Substitutions in a minibinder against RuvA

The target is RuvA from Burkholderia thailandensis, the DNA-binding subunit of the Holliday junction branch migration complex. The site is a largely nonpolar stretch of helices and proline-bearing loops, bordered by arginines, and the binder is a helical miniprotein of 63 residues.

Target sequence: MIGRIAGTLLEKNPPRILVDCNGVGYEVDVPMSTFYNLPHTGEKVVLLTQLIVREDAHLLYGFLTPQERSTFRELLKITGVGARMALAVLSGMSVAELSQAVTLQDAARLTRVPGIGKKTAERLLLELKGKLGADLGPLAGAASPSDHAADILNALLALGYSEKEALAAIKNVPAGTGVSEGIKLSLKALSKA

Starting binder: MEGYSPAEQVRFREAVRIARSYFEFFREGIPEEDLDLEWREAMATDEAIFEWLLETFPEYLRQ

Backbone model:
Amino acid sequence: MIGRIAGTLLEKNPPRILVDCNGVGYEVDVPMSTFYNLPHTGEKVVLLTQLIVREDAHLLYGFLTPQERSTFRELLKITGVGARMALAVLSGMSVAELSQAVTLQDAARLTRVPGIGKKTAERLLLELKGKLGADLGPLAGAASPSDHAADILNALLALGYSEKEALAAIKNVPAGTGVSEGIKLSLKALSKA
Amino acid sequence: MEGYSPAEQVRFREAVRIARSYFEFFREGIPEEDLDLEWREAMATDEAIFEWLLETFPEYLRQ
Repeated sequence: MIGRIAGTLLEKNPPRILVDCNGVGYEVDVPMSTFYNLPHTGEKVVLLTQLIVREDAHLLYGFLTPQERSTFRELLKITGVGARMALAVLSGMSVAELSQAVTLQDAARLTRVPGIGKKTAERLLLELKGKLGADLGPLAGAASPSDHAADILNALLALGYSEKEALAAIKNVPAGTGVSEGIKLSLKALSKA
Repeated sequence: MEGYSPAEQVRFREAVRIARSYFEFFREGIPEEDLDLEWREAMATDEAIFEWLLETFPEYLRQ
């Protein structure tokens, strides 16, 4: 319903902001990552939004990127995952970091999300498996088995290899190998199997 | 926070204050059976929250 707002940032009261759009003030809840990257009050802001309609409220959630909003929507599809838990996941991890954790089935990374323990982390990894798509961007500054492992994996999946095949191929790519060279090495390994 | 400039320390304290608001918001929205109570207790101090922020948002804290 409401997919985008553009206006003047009036108030910051975490997790909530107030955005004035031509005389209408929208209250919007945002992830921590979005909050820390907001401009000063009085400046212009554009947010991609998701409206949640409840019997007693209309709740608006805001994001800086389509990938964040898409990931928020996927999280909401998981039984027992509400908007606040979805916001917690996106606050403790970038979309790229979440995609990498799901791809690598890295439960320990998910337990760093505020309030999420090992049992819930394992459930989220299972439920998100195969759901986040290859269009997510590469990880920036993430701690991974190699500097480019997530990018190489996503490329192999896009080429049609199974997750099991791609993960096995990547294990033999030296750390620090560039994405293009890592893909070539992985494809060579896959063709010889 | 020792070893950071006074201006950096002000910014870091504000980041920690914001994080506390978020942690309370998440706690209210996560069912008790899903909430990691050990995590909540481990994050009781400003220093612990600051260390979490350094690991989670290093680019924001480095200006």

At the outset, the binder's first helix lays I18, Y22, F25 and F26 across a target surface that includes P14, M32, F35 and L87. W39 in its second helix and W52 in its third both meet target P114. All structures here are computed, and whether a change helps or hurts binding is a prediction that no experiment has checked.

The first mutant, F57V, is predicted to bind better than the starting design. In the loop after the third helix, the phenylalanine lies against target M32, S33 and Y36, whereas valine touches G92 instead. The smaller side chain may ease crowding on this surface. This mutant becomes the current lead.

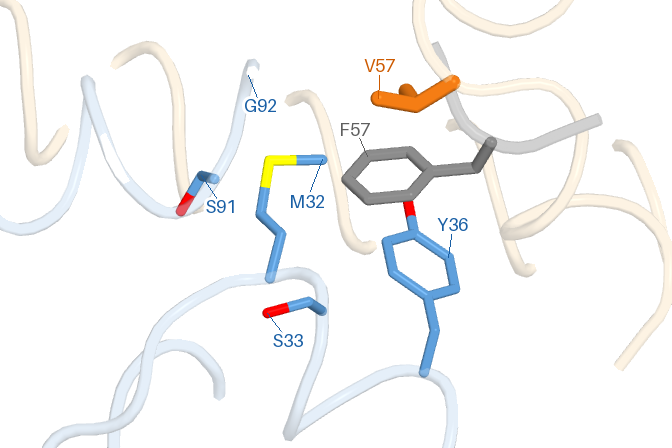
F57V beside target M32, S33, Y36, S91 and G92, with the old side chain in gray, the new one in orange and target residues in blue. The close-ups each come from a single predicted structure, whose polar contacts are dashed; only those that persist from model to model count as bonds in the text.

Combining E28R with L53F greatly reduces predicted binding. Binder E28, in the first helix, forms a salt bridge with target R84, which the like-charged arginine hardly reaches. In the third helix, L53 only grazes target M32 and Y36, while phenylalanine rests against Y36. Binder E55 also loses its salt bridge to target R112. Either charge repulsion or added bulk could be responsible, and neither substitution is kept.

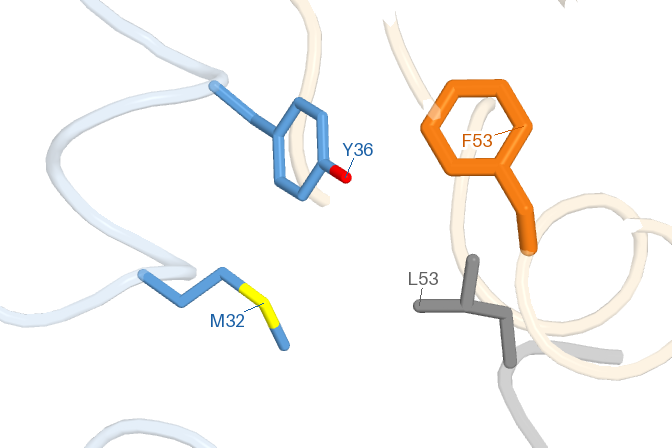
L53F with target M32 and Y36.

With F23W, the design ranks lower than the current lead. Both rings reach from the first helix to target P114, so the larger indole gains no new partner, and the contacts leave the decline unexplained.

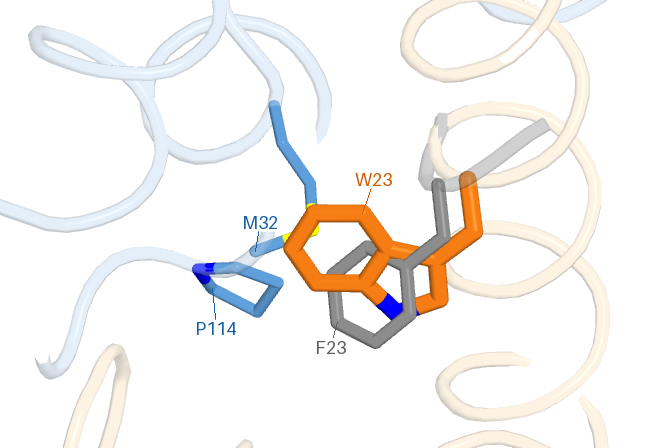
F23W near target M32 and P114.

The F26I mutant is predicted to bind worse. From the first helix, phenylalanine spans target M32, L87, A88 and S91, while isoleucine reaches only A88 and P114. Binder A19 picks up target M32, but the bridge from binder E55 to target R112 goes. A short, branched side chain probably covers this patch less well than a flat ring.

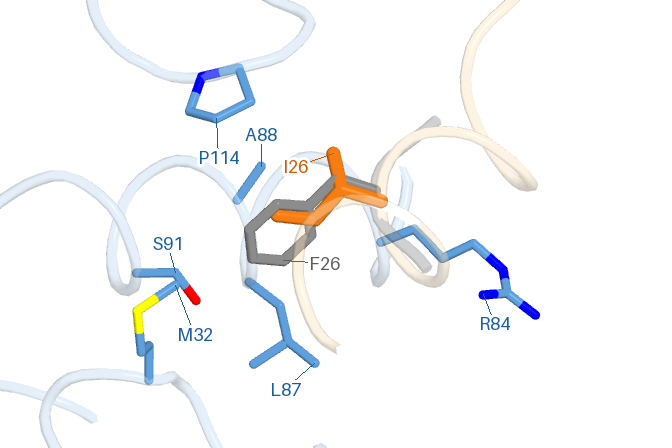
F26I among target M32, R84, L87, A88, S91 and P114.

S21F leaves predicted binding essentially unchanged. Serine and phenylalanine both touch target P14 from the first helix, so extra nonpolar surface seems to buy nothing here. The current lead keeps its serine.

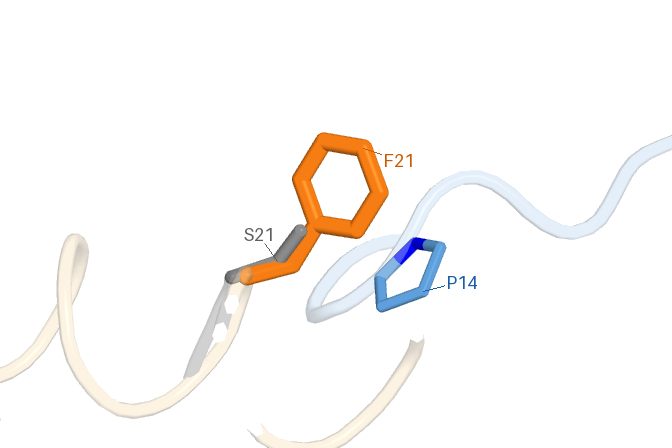
S21F next to target P14.

Next comes I30P, which ranks far lower. The isoleucine, in the loop after the first helix, leans on target G115. Proline gives up that contact and only brushes target R84, and the binder shifts on the target. Its ring restricts the backbone, which may deny the loop the shape it needs.

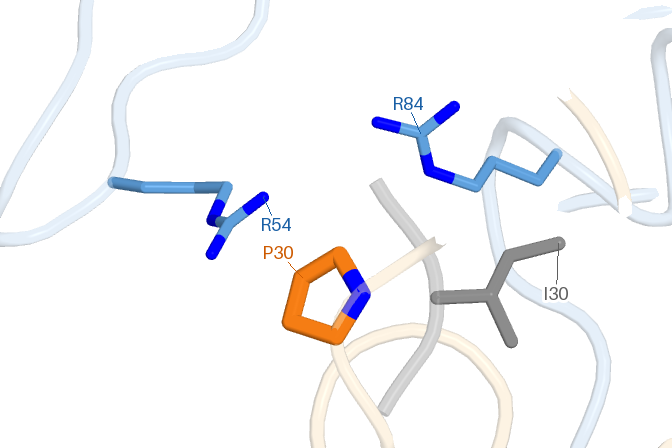
I30P with target R54 and R84, the old binder superimposed on the new pose.

For L53R, predicted binding is sharply reduced. Where leucine scarcely meets the target, arginine contacts M32, G92 and M93, hydrogen bonds to the S91 backbone and forms a salt bridge with E97. These added contacts do not explain the result. One possibility is that stripping water from the charged group costs more than they return.

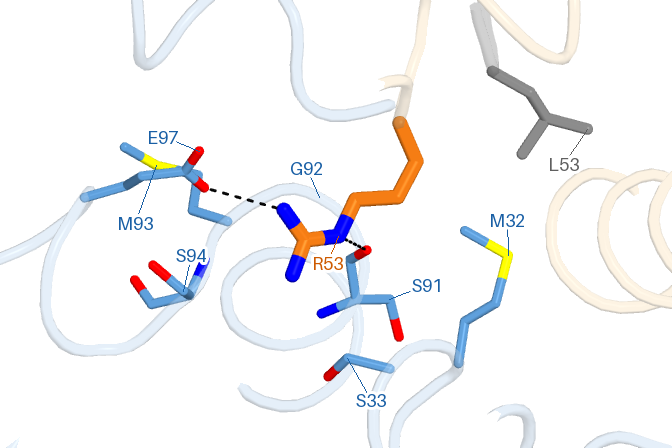
L53R among target M32, S33, S91, G92, M93, S94 and E97.

The Y60R substitution is predicted to weaken binding. This fourth-helix tyrosine sits against target M32, S33, Y36 and S91 and hydrogen bonds to the backbones of S33 and S91. Arginine keeps those neighbours but loses the bond to S33. The binder also moves, bringing its E55 to target S180 and its P58 to target A155. The rigid ring may hold this end in place better than a flexible chain does.

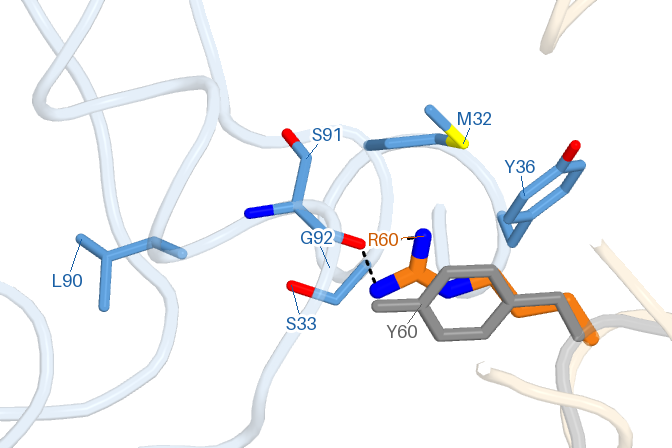
Y60R with target M32, S33, Y36, L90, S91 and G92, the old binder overlaid on the new pose.

F26Q ranks far below the current lead. The mutant cannot be placed reliably on the target, so its contacts are unknown. Taken with F26I, the result suggests that the patch around target L87 and A88 favors a broad hydrophobic ring and tolerates a polar amide especially poorly.

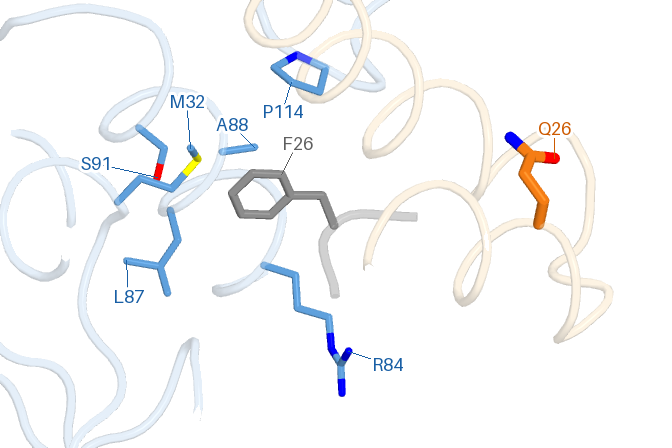
F26Q laid onto the earlier design's pose, with target M32, R84, L87, A88, S91 and P114.

A binder carrying W52H is predicted to bind much worse. From the third helix, tryptophan covers target M32, G92 and P114 and hydrogen bonds to the R112 backbone. Histidine retains only P114, and binder E55 loses its bridge to target R112. The smaller, more polar ring appears unable to span the same gap. The current lead still carries F57V alone.

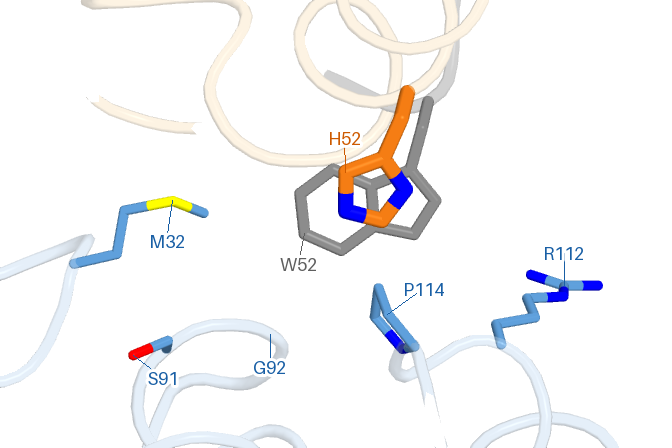
W52H with target M32, S91, G92, R112 and P114.

Together, F25Y and E28A improve predicted binding. In the first helix, tyrosine preserves the phenylalanine's contacts with target P15, R84 and L87, along with its backbone hydrogen bond to R84. Alanine gives up the salt bridge to R84, and the one between binder E55 and target R112 also disappears. These changes offer no clear reason for the gain, and the pair alone cannot show which substitution supplies it. Both enter the current lead.

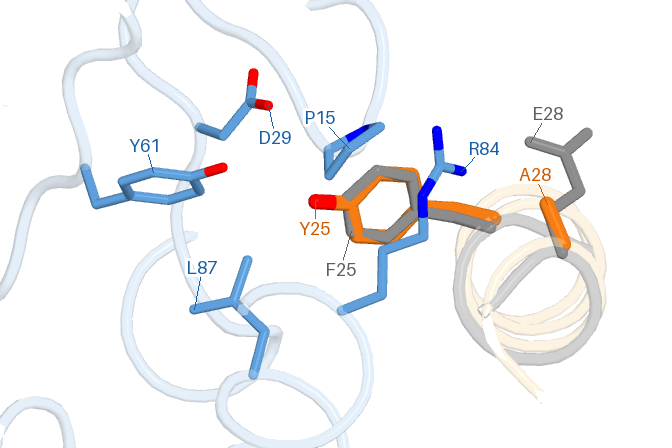
F25Y and E28A with target P15, D29, Y61, R84 and L87.

Adding R40Y makes the design rank higher. The arginine, in the second helix, has no lasting contact with the target, whereas tyrosine settles against target P114 and G115 and hydrogen bonds to the P114 backbone. A proline-glycine loop offers both a nonpolar ring and accessible backbone, which plausibly suits tyrosine. Elsewhere, binder G3, Y4 and E8 engage target S191, L187 and Y161, respectively, while binder I30 leaves target G115 and binder W52 and V57 leave target G92. R40Y is carried forward.

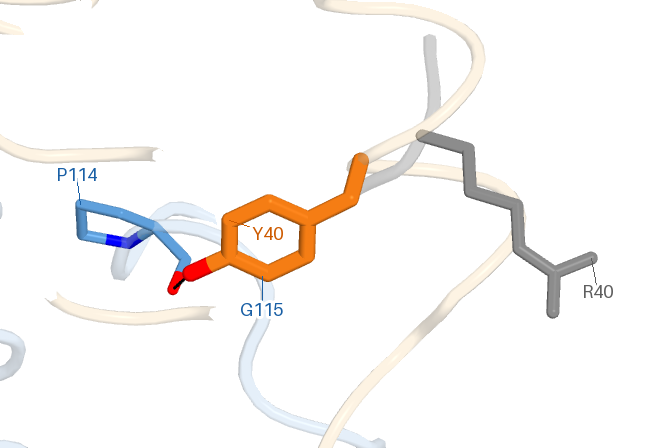
R40Y with target P114 and G115, the old binder superimposed on the new pose.

With F23L, predicted binding stays about level. Leucine meets target P114 as phenylalanine does, so an aromatic ring seems unnecessary here. The new contacts of binder G3, Y4 and E8 vanish, suggesting that they contribute little. The current lead retains F23.

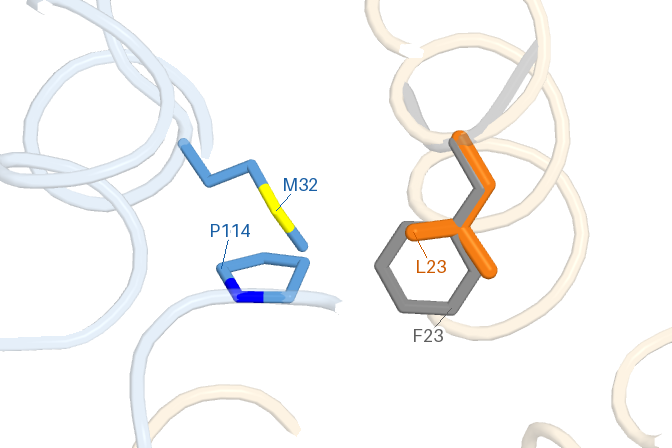
F23L beside target M32 and P114.

The reversion A28E ranks about the same as the current lead. Glutamate restores the salt bridge to target R84, while binder G3, E51 and L61 lose contacts with target S191, K184 and L159. The bridge seems to bring little net benefit, which points to F25Y as the likelier source of the earlier paired gain, although Y40 is now present too. A28 stays.

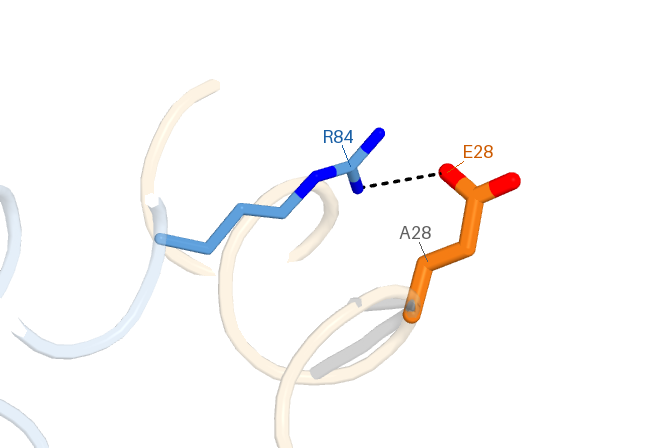
A28E next to target R84.

Pairing F26I with W52M reduces predicted binding. Isoleucine keeps target A88 and P114 but loses L87 and S91, and methionine makes no stable contact where tryptophan covers target M32 and P114. Binder F23 gains target M32, and binder L53 and V57 gain target Y36, while binder G3, Y4 and E8 lose their partners. The decline agrees with the earlier mutants at both positions, though it cannot be divided between them. Neither substitution is kept.

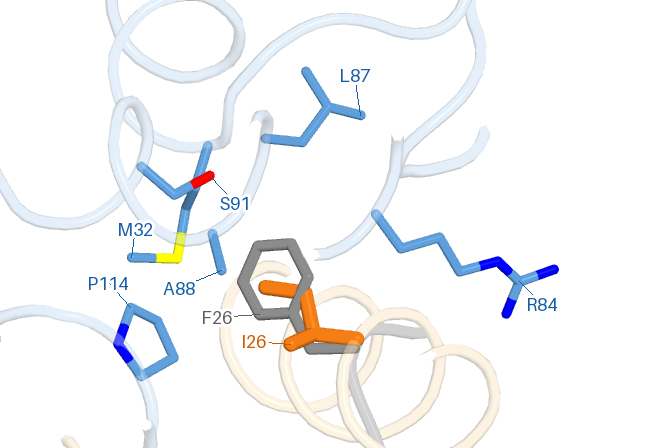
F26I with target M32, R84, L87, A88, S91 and P114.

The best design overall carries F25Y, E28A, R40Y and F57V. It is predicted to bind far better than the starting binder, and its interface is modelled with confidence.

Final binder: MEGYSPAEQVRFREAVRIARSYFEYFRAGIPEEDLDLEWYEAMATDEAIFEWLLETVPEYLRQ

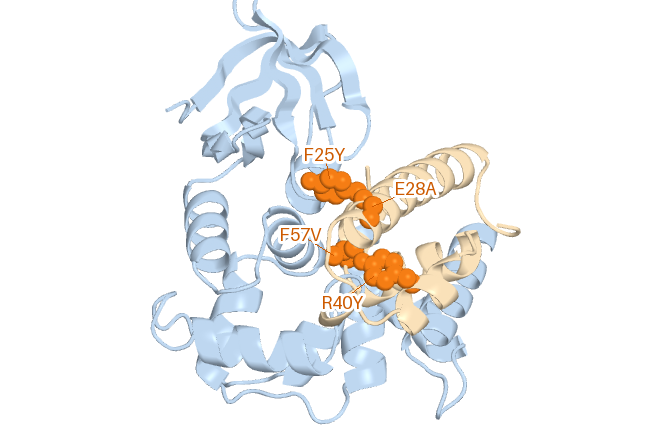
The final complex, with the target in pale blue, the binder in pale orange and the side chains that differ from the start as orange spheres.

Against this target, the predictions favor broad aromatic side chains at binder F26 and W52, covering the surface around target M32, L87, A88 and P114. They also favor tyrosine where a ring can pack beside a polar partner: binder Y40 at the target P114 backbone, binder Y60 at target S33 and S91, and probably binder Y25, which hydrogen bonds to target D29 in the final model. Binder Y22 fits this pattern but is untested.

Elsewhere on the binder, valine is preferred to phenylalanine at 57, leucine or phenylalanine serves at 23, and neither a ring at 21 nor a salt bridge from 28 brings a clear predicted gain. The predictions argue against smaller or polar replacements at 26 and 52, tryptophan at 23, proline at 30, the E28R and L53F pair, and arginine at 53 or 60, even where it creates new contacts.